The target is a bacterial SnoaL-like domain-containing protein.

Target sequence: MQGDDPMNPTEQQVLAAADVLIDAFARHDREAYFAAFAPEASFVFHHVDTPLRSREAYERRWREWERDDGFTVLGCESRERAVQLVGEGTAIFTHAVRTRLRTRAGEDQLDERETIVFARAGRHWLAIHEHLSPAPAA

Starting minibinder sequence: MEDRYLYTEEEAREDFEELLERFRGRISYFEFFFGRSEFRRMFREAPDGVTESELRRFLRRLERRFEEEAERR

Structure prediction before any mutation:
Amino acid sequence: MQGDDPMNPTEQQVLAAADVLIDAFARHDREAYFAAFAPEASFVFHHVDTPLRSREAYERRWREWERDDGFTVLGCESRERAVQLVGEGTAIFTHAVRTRLRTRAGEDQLDERETIVFARAGRHWLAIHEHLSPAPAA
Amino acid sequence: MEDRYLYTEEEAREDFEELLERFRGRISYFEFFFGRSEFRRMFREAPDGVTESELRRFLRRLERRFEEEAERR
Repeated sequence: MQGDDPMNPTEQQVLAAADVLIDAFARHDREAYFAAFAPEASFVFHHVDTPLRSREAYERRWREWERDDGFTVLGCESRERAVQLVGEGTAIFTHAVRTRLRTRAGEDQLDERETIVFARAGRHWLAIHEHLSPAPAA
Repeated sequence: MEDRYLYTEEEAREDFEELLERFRGRISYFEFFFGRSEFRRMFREAPDGVTESELRRFLRRLERRFEEEAERR
């Protein structure tokens, strides 16, 4: 019986999928990170002029950043996590995220709000959409 | 009127760097990194160059993004 609102088993599965995705990103593990997304995933990043319409499109941008600027993720802190279940096979994950990164020009950190939509694929949950927006003003 | 002159990346760089300099110290380094990435990509997609109106449109979009970031700080 799922009488406890905070941690029903489906929410736990989605949180585990988010942990895998976030950890891969934090380690700059491109293969593991992009494996967390469905091939037809879409991405809206406030730093990129147009939406990216596939996992391949995003991975191409990521490789360009690596090649052109030495882009490397040094760490990622995830806080204020929430999951909203929608039907049997969709979940909306939100969190506040702090990313540390390096390029050949220097290191910095960035605070953002992130929404990741997960869809069930058999026994797994894959990200099908990511939206990044700036953190609120301090 | 169609603009027949095409700016190369090198020719456009002065205007781009002037924009970045106006925001130095006011916004995070990430905005400059992503702005440079989008600038290079525009010319990668247009190897013969871009028109003046295309360049102005890009710089106006970037400036608005930078202004919004500066106001959040």

All structures here are computed, and every change in binding reflects a model's assessment of the interface, not a measurement.

## Step 1: Y29I

If we introduce Y29I, does predicted binding go down? No, it goes up. On the binder's second helix, Y29 lies against target T103, A105 and D108. Isoleucine keeps the backbone hydrogen bond to D108 but rests on G106, E107 and D108, while binder E31 gains a hydrogen bond to target H47. A compact aliphatic group may fit this turn of the target better than a ring. The variant becomes the parent sequence.

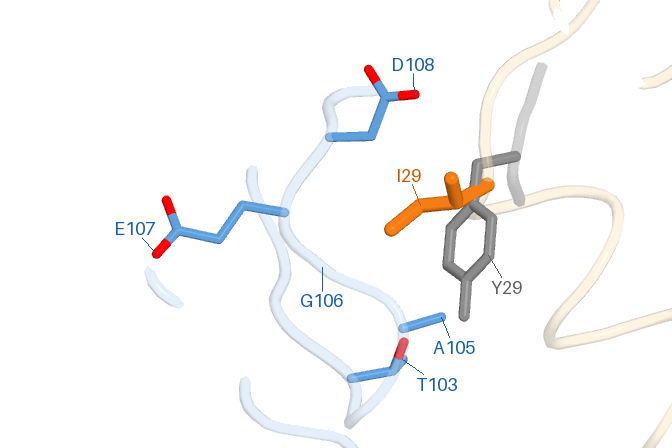
Y29I beside target T103, A105 and G106 to D108, with the old side chain gray, the new one orange and target residues blue. Throughout, dashed lines are the polar contacts of just the one model drawn; the text follows the consensus of the predictions, so the two can differ.

## Step 2: I29G+E69S

Does I29G+E69S disrupt the modelled association? No, it is about the same. Glycine only grazes target D108, and binder position 69, on the third helix, has no lasting contact either way. Binder E31 loses its hydrogen bond to target H47, while binder R65 gains one to that residue's backbone, which may compensate. The parent sequence stays.

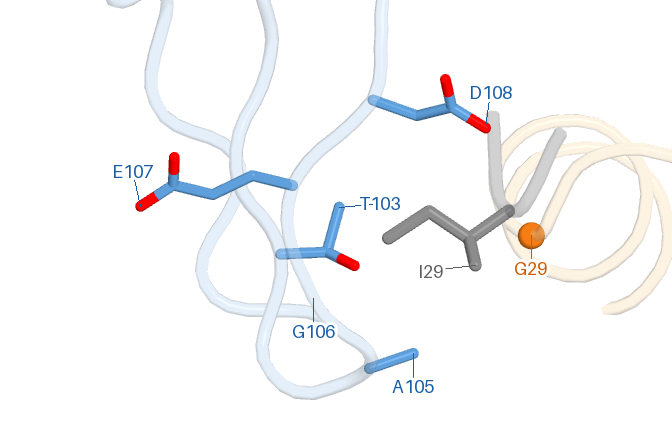
I29G beside target A105, G106, E107 and D108.

## Step 3: F34M+R61K

What is the expected outcome of F34M+R61K? Probably diminished binding. Methionine still meets target H47 and W65, though it lacks phenylalanine's rigid aromatic face. On the third helix, binder R61 forms a salt bridge with target D49, which the shorter lysine hardly reaches. Either change could be responsible, and neither is kept.

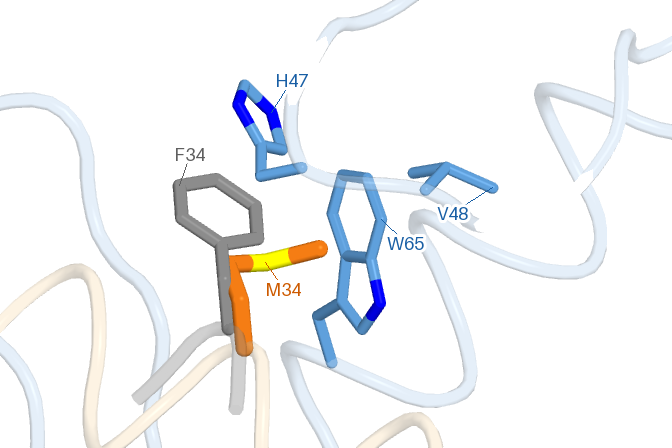
F34M beside target H47, V48 and W65.

## Step 4: E18A+F30T

Is the target predicted to be held more firmly with E18A+F30T? Yes, more firmly. Binder position 18, on the first helix, makes no regular contact. F30 lies on target L101 and L110; threonine gives up L101, keeps L110 and forms side-chain and backbone hydrogen bonds with target D108, although I29 loses its own backbone bond there. Pairing a small polar residue with this aspartate plausibly helps, but E18A may contribute too. Both changes enter the parent sequence.

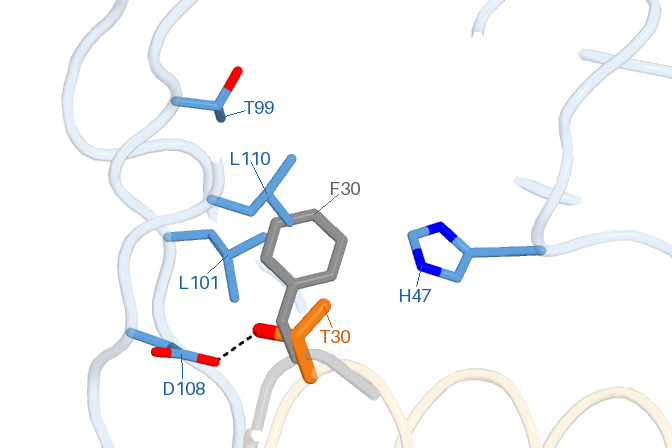
F30T beside target L101, D108 and L110.

## Step 5: S28K+F33Y+R44K

If we introduce S28K+F33Y+R44K, does predicted binding fall? Yes, sharply, and the model no longer places the binder reliably. In the parent sequence, loop residue S28 hydrogen-bonds to target D108, F33 nestles among target W65, D69, F71 and T103, and R44 forms salt bridges with target E64 and D68. An added hydroxyl may crowd F33's site, or the lysines may miss those polar partners. The effects cannot be separated, and all are discarded.

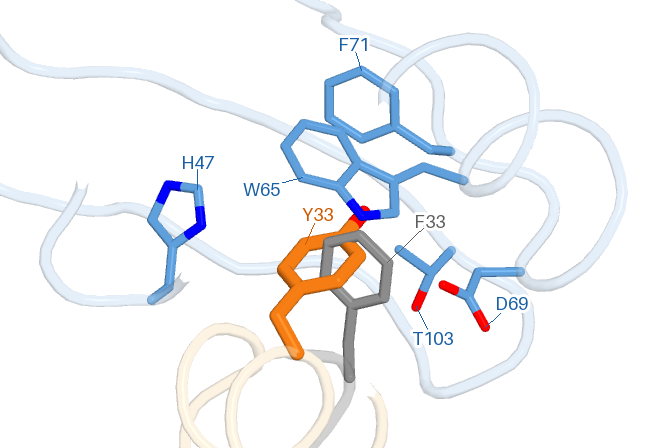
F33Y with target W65, D69, F71 and T103.

## Step 6: R40Y+R72W

Does R40Y+R72W disrupt the computed association? Yes, severely, leaving no dependable arrangement of the complex. Binder R40 pairs with target D68 and D69, an acidic patch where tyrosine cannot form salt bridges. Binder R72, near the end of the third helix, touches target P134. Lost charge pairing is a plausible cause, but either bulky ring could also interfere. The parent sequence stands.

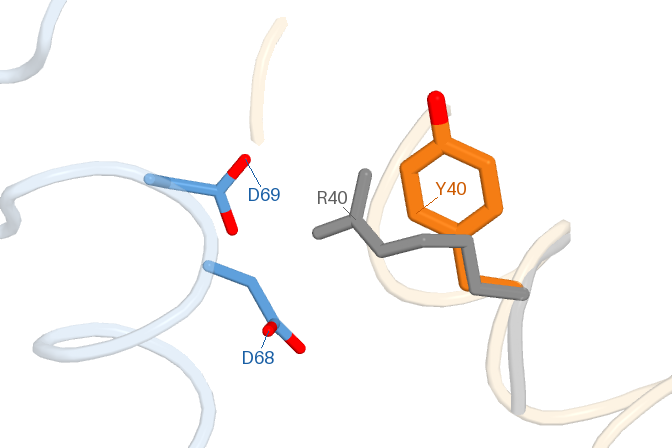
R40Y near target D68 and D69, with the variant overlaid on the earlier design's pose.

## Step 7: E38V

What is the expected outcome of E38V? Probably much weaker binding, with no trustworthy placement on the target. Binder E38 lies against target V48 and D49, hydrogen-bonds to the D49 backbone and forms a salt bridge with target R61. Valine's side chain can make neither polar link, and it is a poorer helix former. Those links appear to outweigh the like charges of E38 and D49, and glutamate stays.

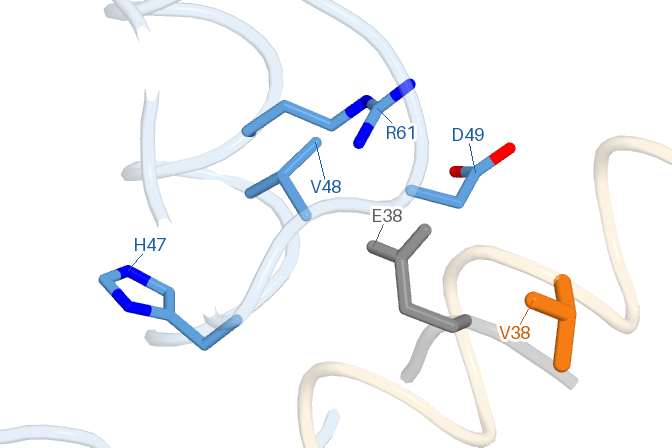
E38V with target V48, D49 and R61.

## Step 8: I29V

Does I29V leave the target more firmly bound in the model? No, less firmly. Binder I29 covers target A105, G106 and D108, whereas valine, a carbon shorter, reaches only D108. Reduced contact may matter, but size cannot be the whole explanation, since glycine was tolerated alongside E69S in an earlier parent sequence. Isoleucine remains.

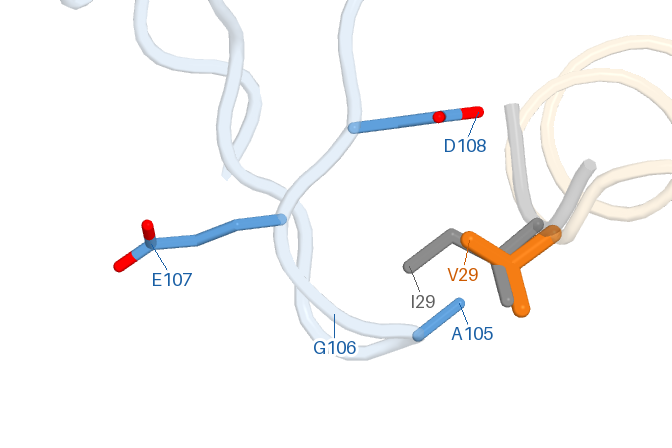
I29V beside target A105, G106 and D108.

## Step 9: I29G+E38L+F58L

If we introduce I29G+E38L+F58L, does predicted binding go down? Yes, it drops steeply. Glycine only brushes target A105 and D108, and F58L removes the third helix's faint touch on target D49. L38 still lies against target V48 and D49 but loses glutamate's hydrogen bond and salt bridge. The links from binder E31 to target H47 and from binder R61 to target D49 also disappear. Given E38V, position 38 is a likely contributor, though not isolated here. None of the changes is kept.

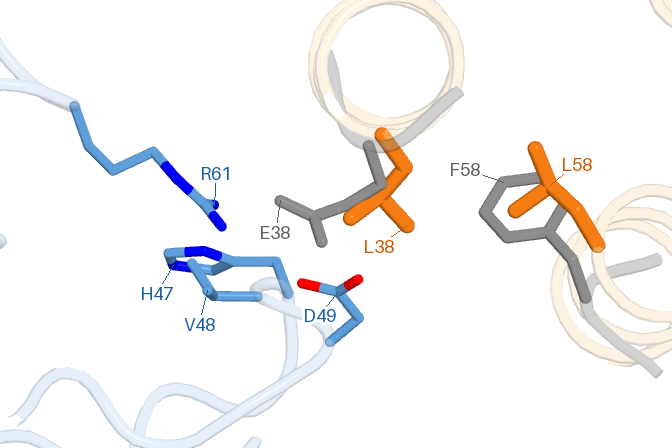
E38L and F58L near target H47, V48, D49 and R61.

## Step 10: T30L+F34Y

Does T30L+F34Y disrupt the predicted association? Yes, badly, and the binder's position becomes uncertain. Leucine lacks the hydroxyl with which binder T30 bonds to target D108, while tyrosine adds one where binder F34 meets target H47 and W65. Position 30 has already accommodated a large nonpolar residue, so suspicion leans toward F34Y, without proof. The parent sequence is unchanged.

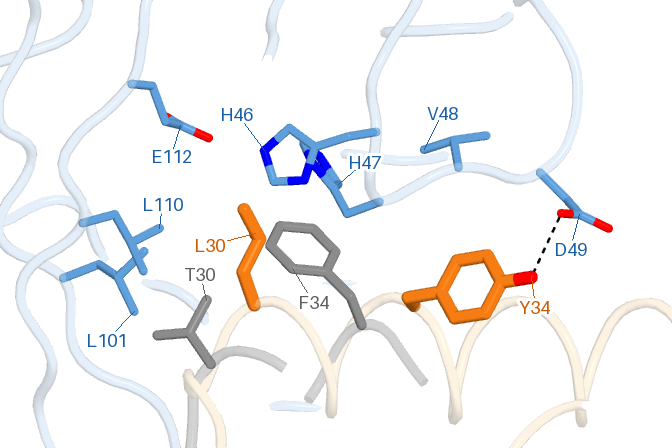
T30L and F34Y with target H47, V48, L101 and L110.

## Step 11: I29L

What is the expected outcome of I29L? Probably unchanged binding. Like isoleucine, leucine covers target A105, G106 and D108. It gains a backbone hydrogen bond to D108, while binder T30 rests less closely on that residue. These equally sized side chains seem interchangeable here, and the parent sequence keeps I29.

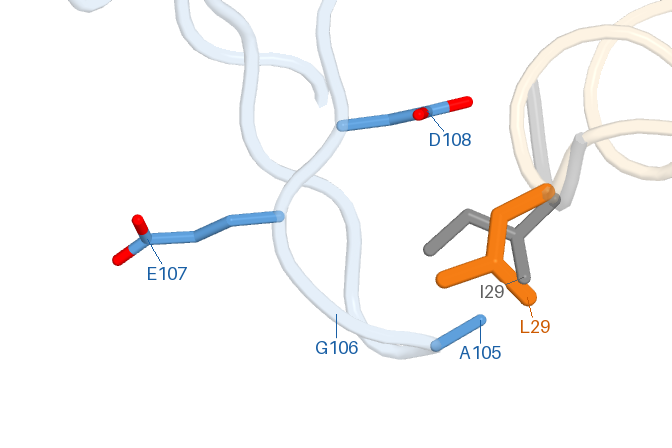
I29L beside target A105, G106 and D108.

## Step 12: E2D+R41Y+E69D

Is the target predicted to be bound more firmly with E2D+R41Y+E69D? Yes, more firmly. Binder positions 2 and 69 have no sustained contact with the target. Binder R41 forms a salt bridge with target E64 but sits close to the positive charges of target R60 and R61. Tyrosine gives up the bridge, removes the repulsion and still lies against R61.

Nearby, binder S37 gains a hydrogen bond to target R61. Binder I29 regains its backbone bond to target D108 as S28 loses its bond there, and T30 shifts from target L110 toward H47. Relief of repulsion is a reasonable explanation, though R41Y is not tested alone. All three changes join the parent sequence.

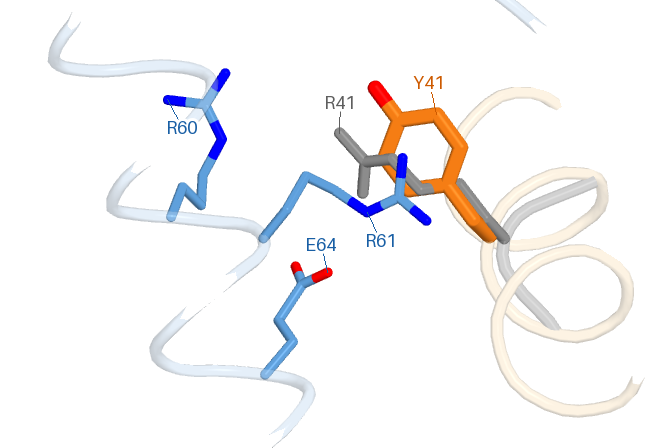
R41Y beside target R60, R61 and E64.

## Step 13: E31A+R65K

If we introduce E31A+R65K, does predicted binding decline? Yes, greatly, and the model cannot settle on a bound position. Binder E31 hydrogen-bonds to target H47, while binder R65 bonds to both H46 and H47, including the H46 backbone. Alanine has no polar side chain, and lysine has fewer hydrogen-bond donors than arginine, so either could loosen the hold on these histidines. Neither is kept.

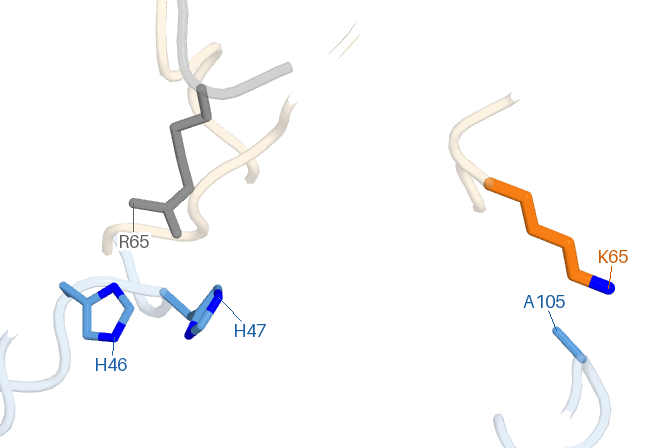
R65K near target H46 and H47, with the variant superimposed on the earlier design's pose.

## Step 14: T8S+E31A+R65K

Does T8S+E31A+R65K disrupt the modelled association? Yes, severely, again with no reliable placement. Binder T8 sits in a loop with no persistent target contact, and serine there does not offset the other changes, which alter the partners of target H46 and H47. The parent sequence stays.

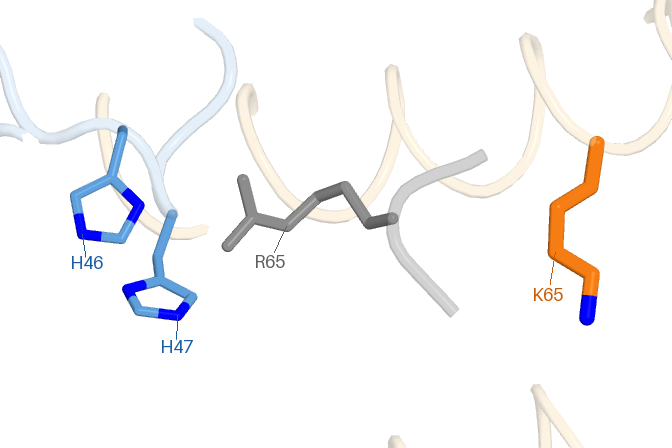
R65K beside target H46 and H47, with this variant also overlaid on the earlier design's pose.

## Step 15: T30V+R40Q

What is the expected outcome of T30V+R40Q? Probably about the same binding. Valine loses threonine's side-chain hydrogen bond to target D108 but keeps the backbone bond and settles against target L101, D108 and L110. Glutamine gives up the salt bridges to target D68 and D69, while binder R36 forms one with D69. These trades may cancel, suggesting that neither the hydroxyl nor R40 is indispensable. The changes are not carried forward.

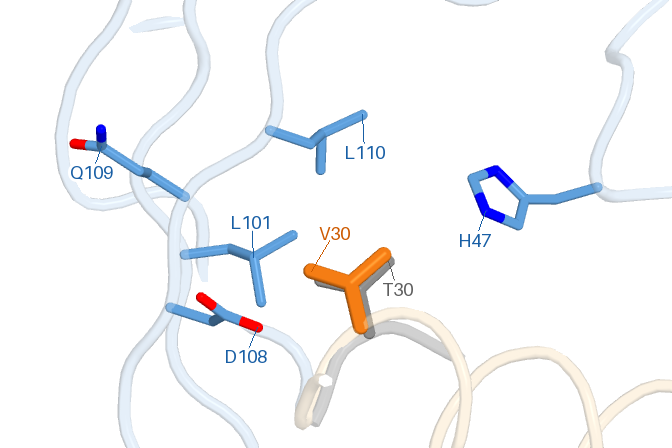
T30V beside target H47, L101, D108 and L110.

## Step 16: E31A

Does E31A leave the target more firmly bound in the prediction? No, far less firmly, with no credible placement of the binder. Alanine removes the carboxylate that hydrogen-bonds to target H47. This change alone is enough to account for the losses in steps 13 and 14, so the effect of R65K remains unknown. E31 stays.

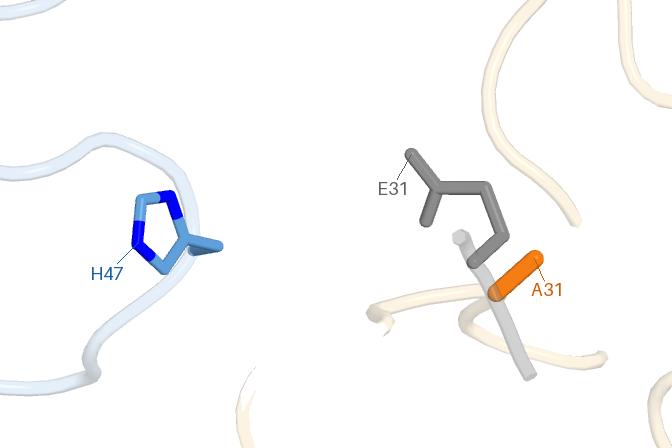
E31A with target H47.

## What the predictions favor

The best design comes from step 12 and carries E2D+E18A+Y29I+F30T+R41Y+E69D. Its interface is confidently modelled, and its predicted binding is far better than that of the starting design.

Final sequence: MDDRYLYTEEEAREDFEALLERFRGRISITEFFFGRSEFRYMFREAPDGVTESELRRFLRRLERRFEEDAERR

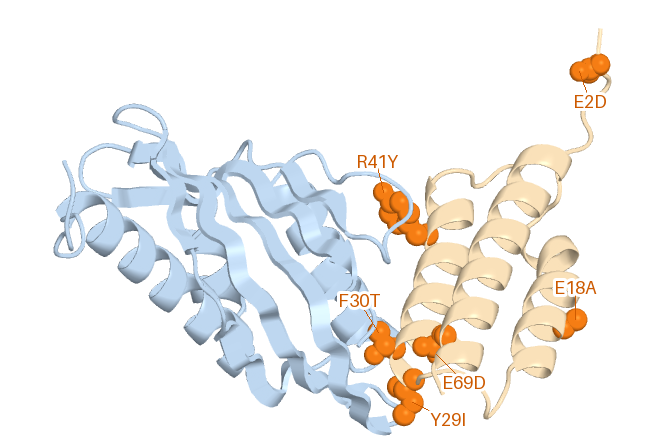
The final complex, with the target pale blue, the binder pale orange and side chains that differ from the start as orange spheres.

The binder's second helix carries most of the interface. The predictions most clearly favor glutamate at binder 31, facing target H47, and at binder 38, reaching target R61 and the D49 backbone. They also favor isoleucine or leucine at 29, against the target's A105 to D108 stretch.

Evidence from combined changes is less certain. It favors threonine or valine at binder 30 beside target D108, phenylalanines at 33 and 34 around target W65, and a neutral tyrosine at 41 against target R61. Binder R40 and R44 complement the acidic patch of target E64, D68 and D69, although glutamine is tolerated at 40 alongside T30V. From the third helix, binder R61 pairs with target D49, and binder R65 with target H46 and H47.

Above all, the predictions argue against replacing binder E31 or E38 with nonpolar residues. They disfavor valine or tyrosine at 29 and, more tentatively, tyrosine at 33, 34 or 40 and a positive charge facing target R60 and R61.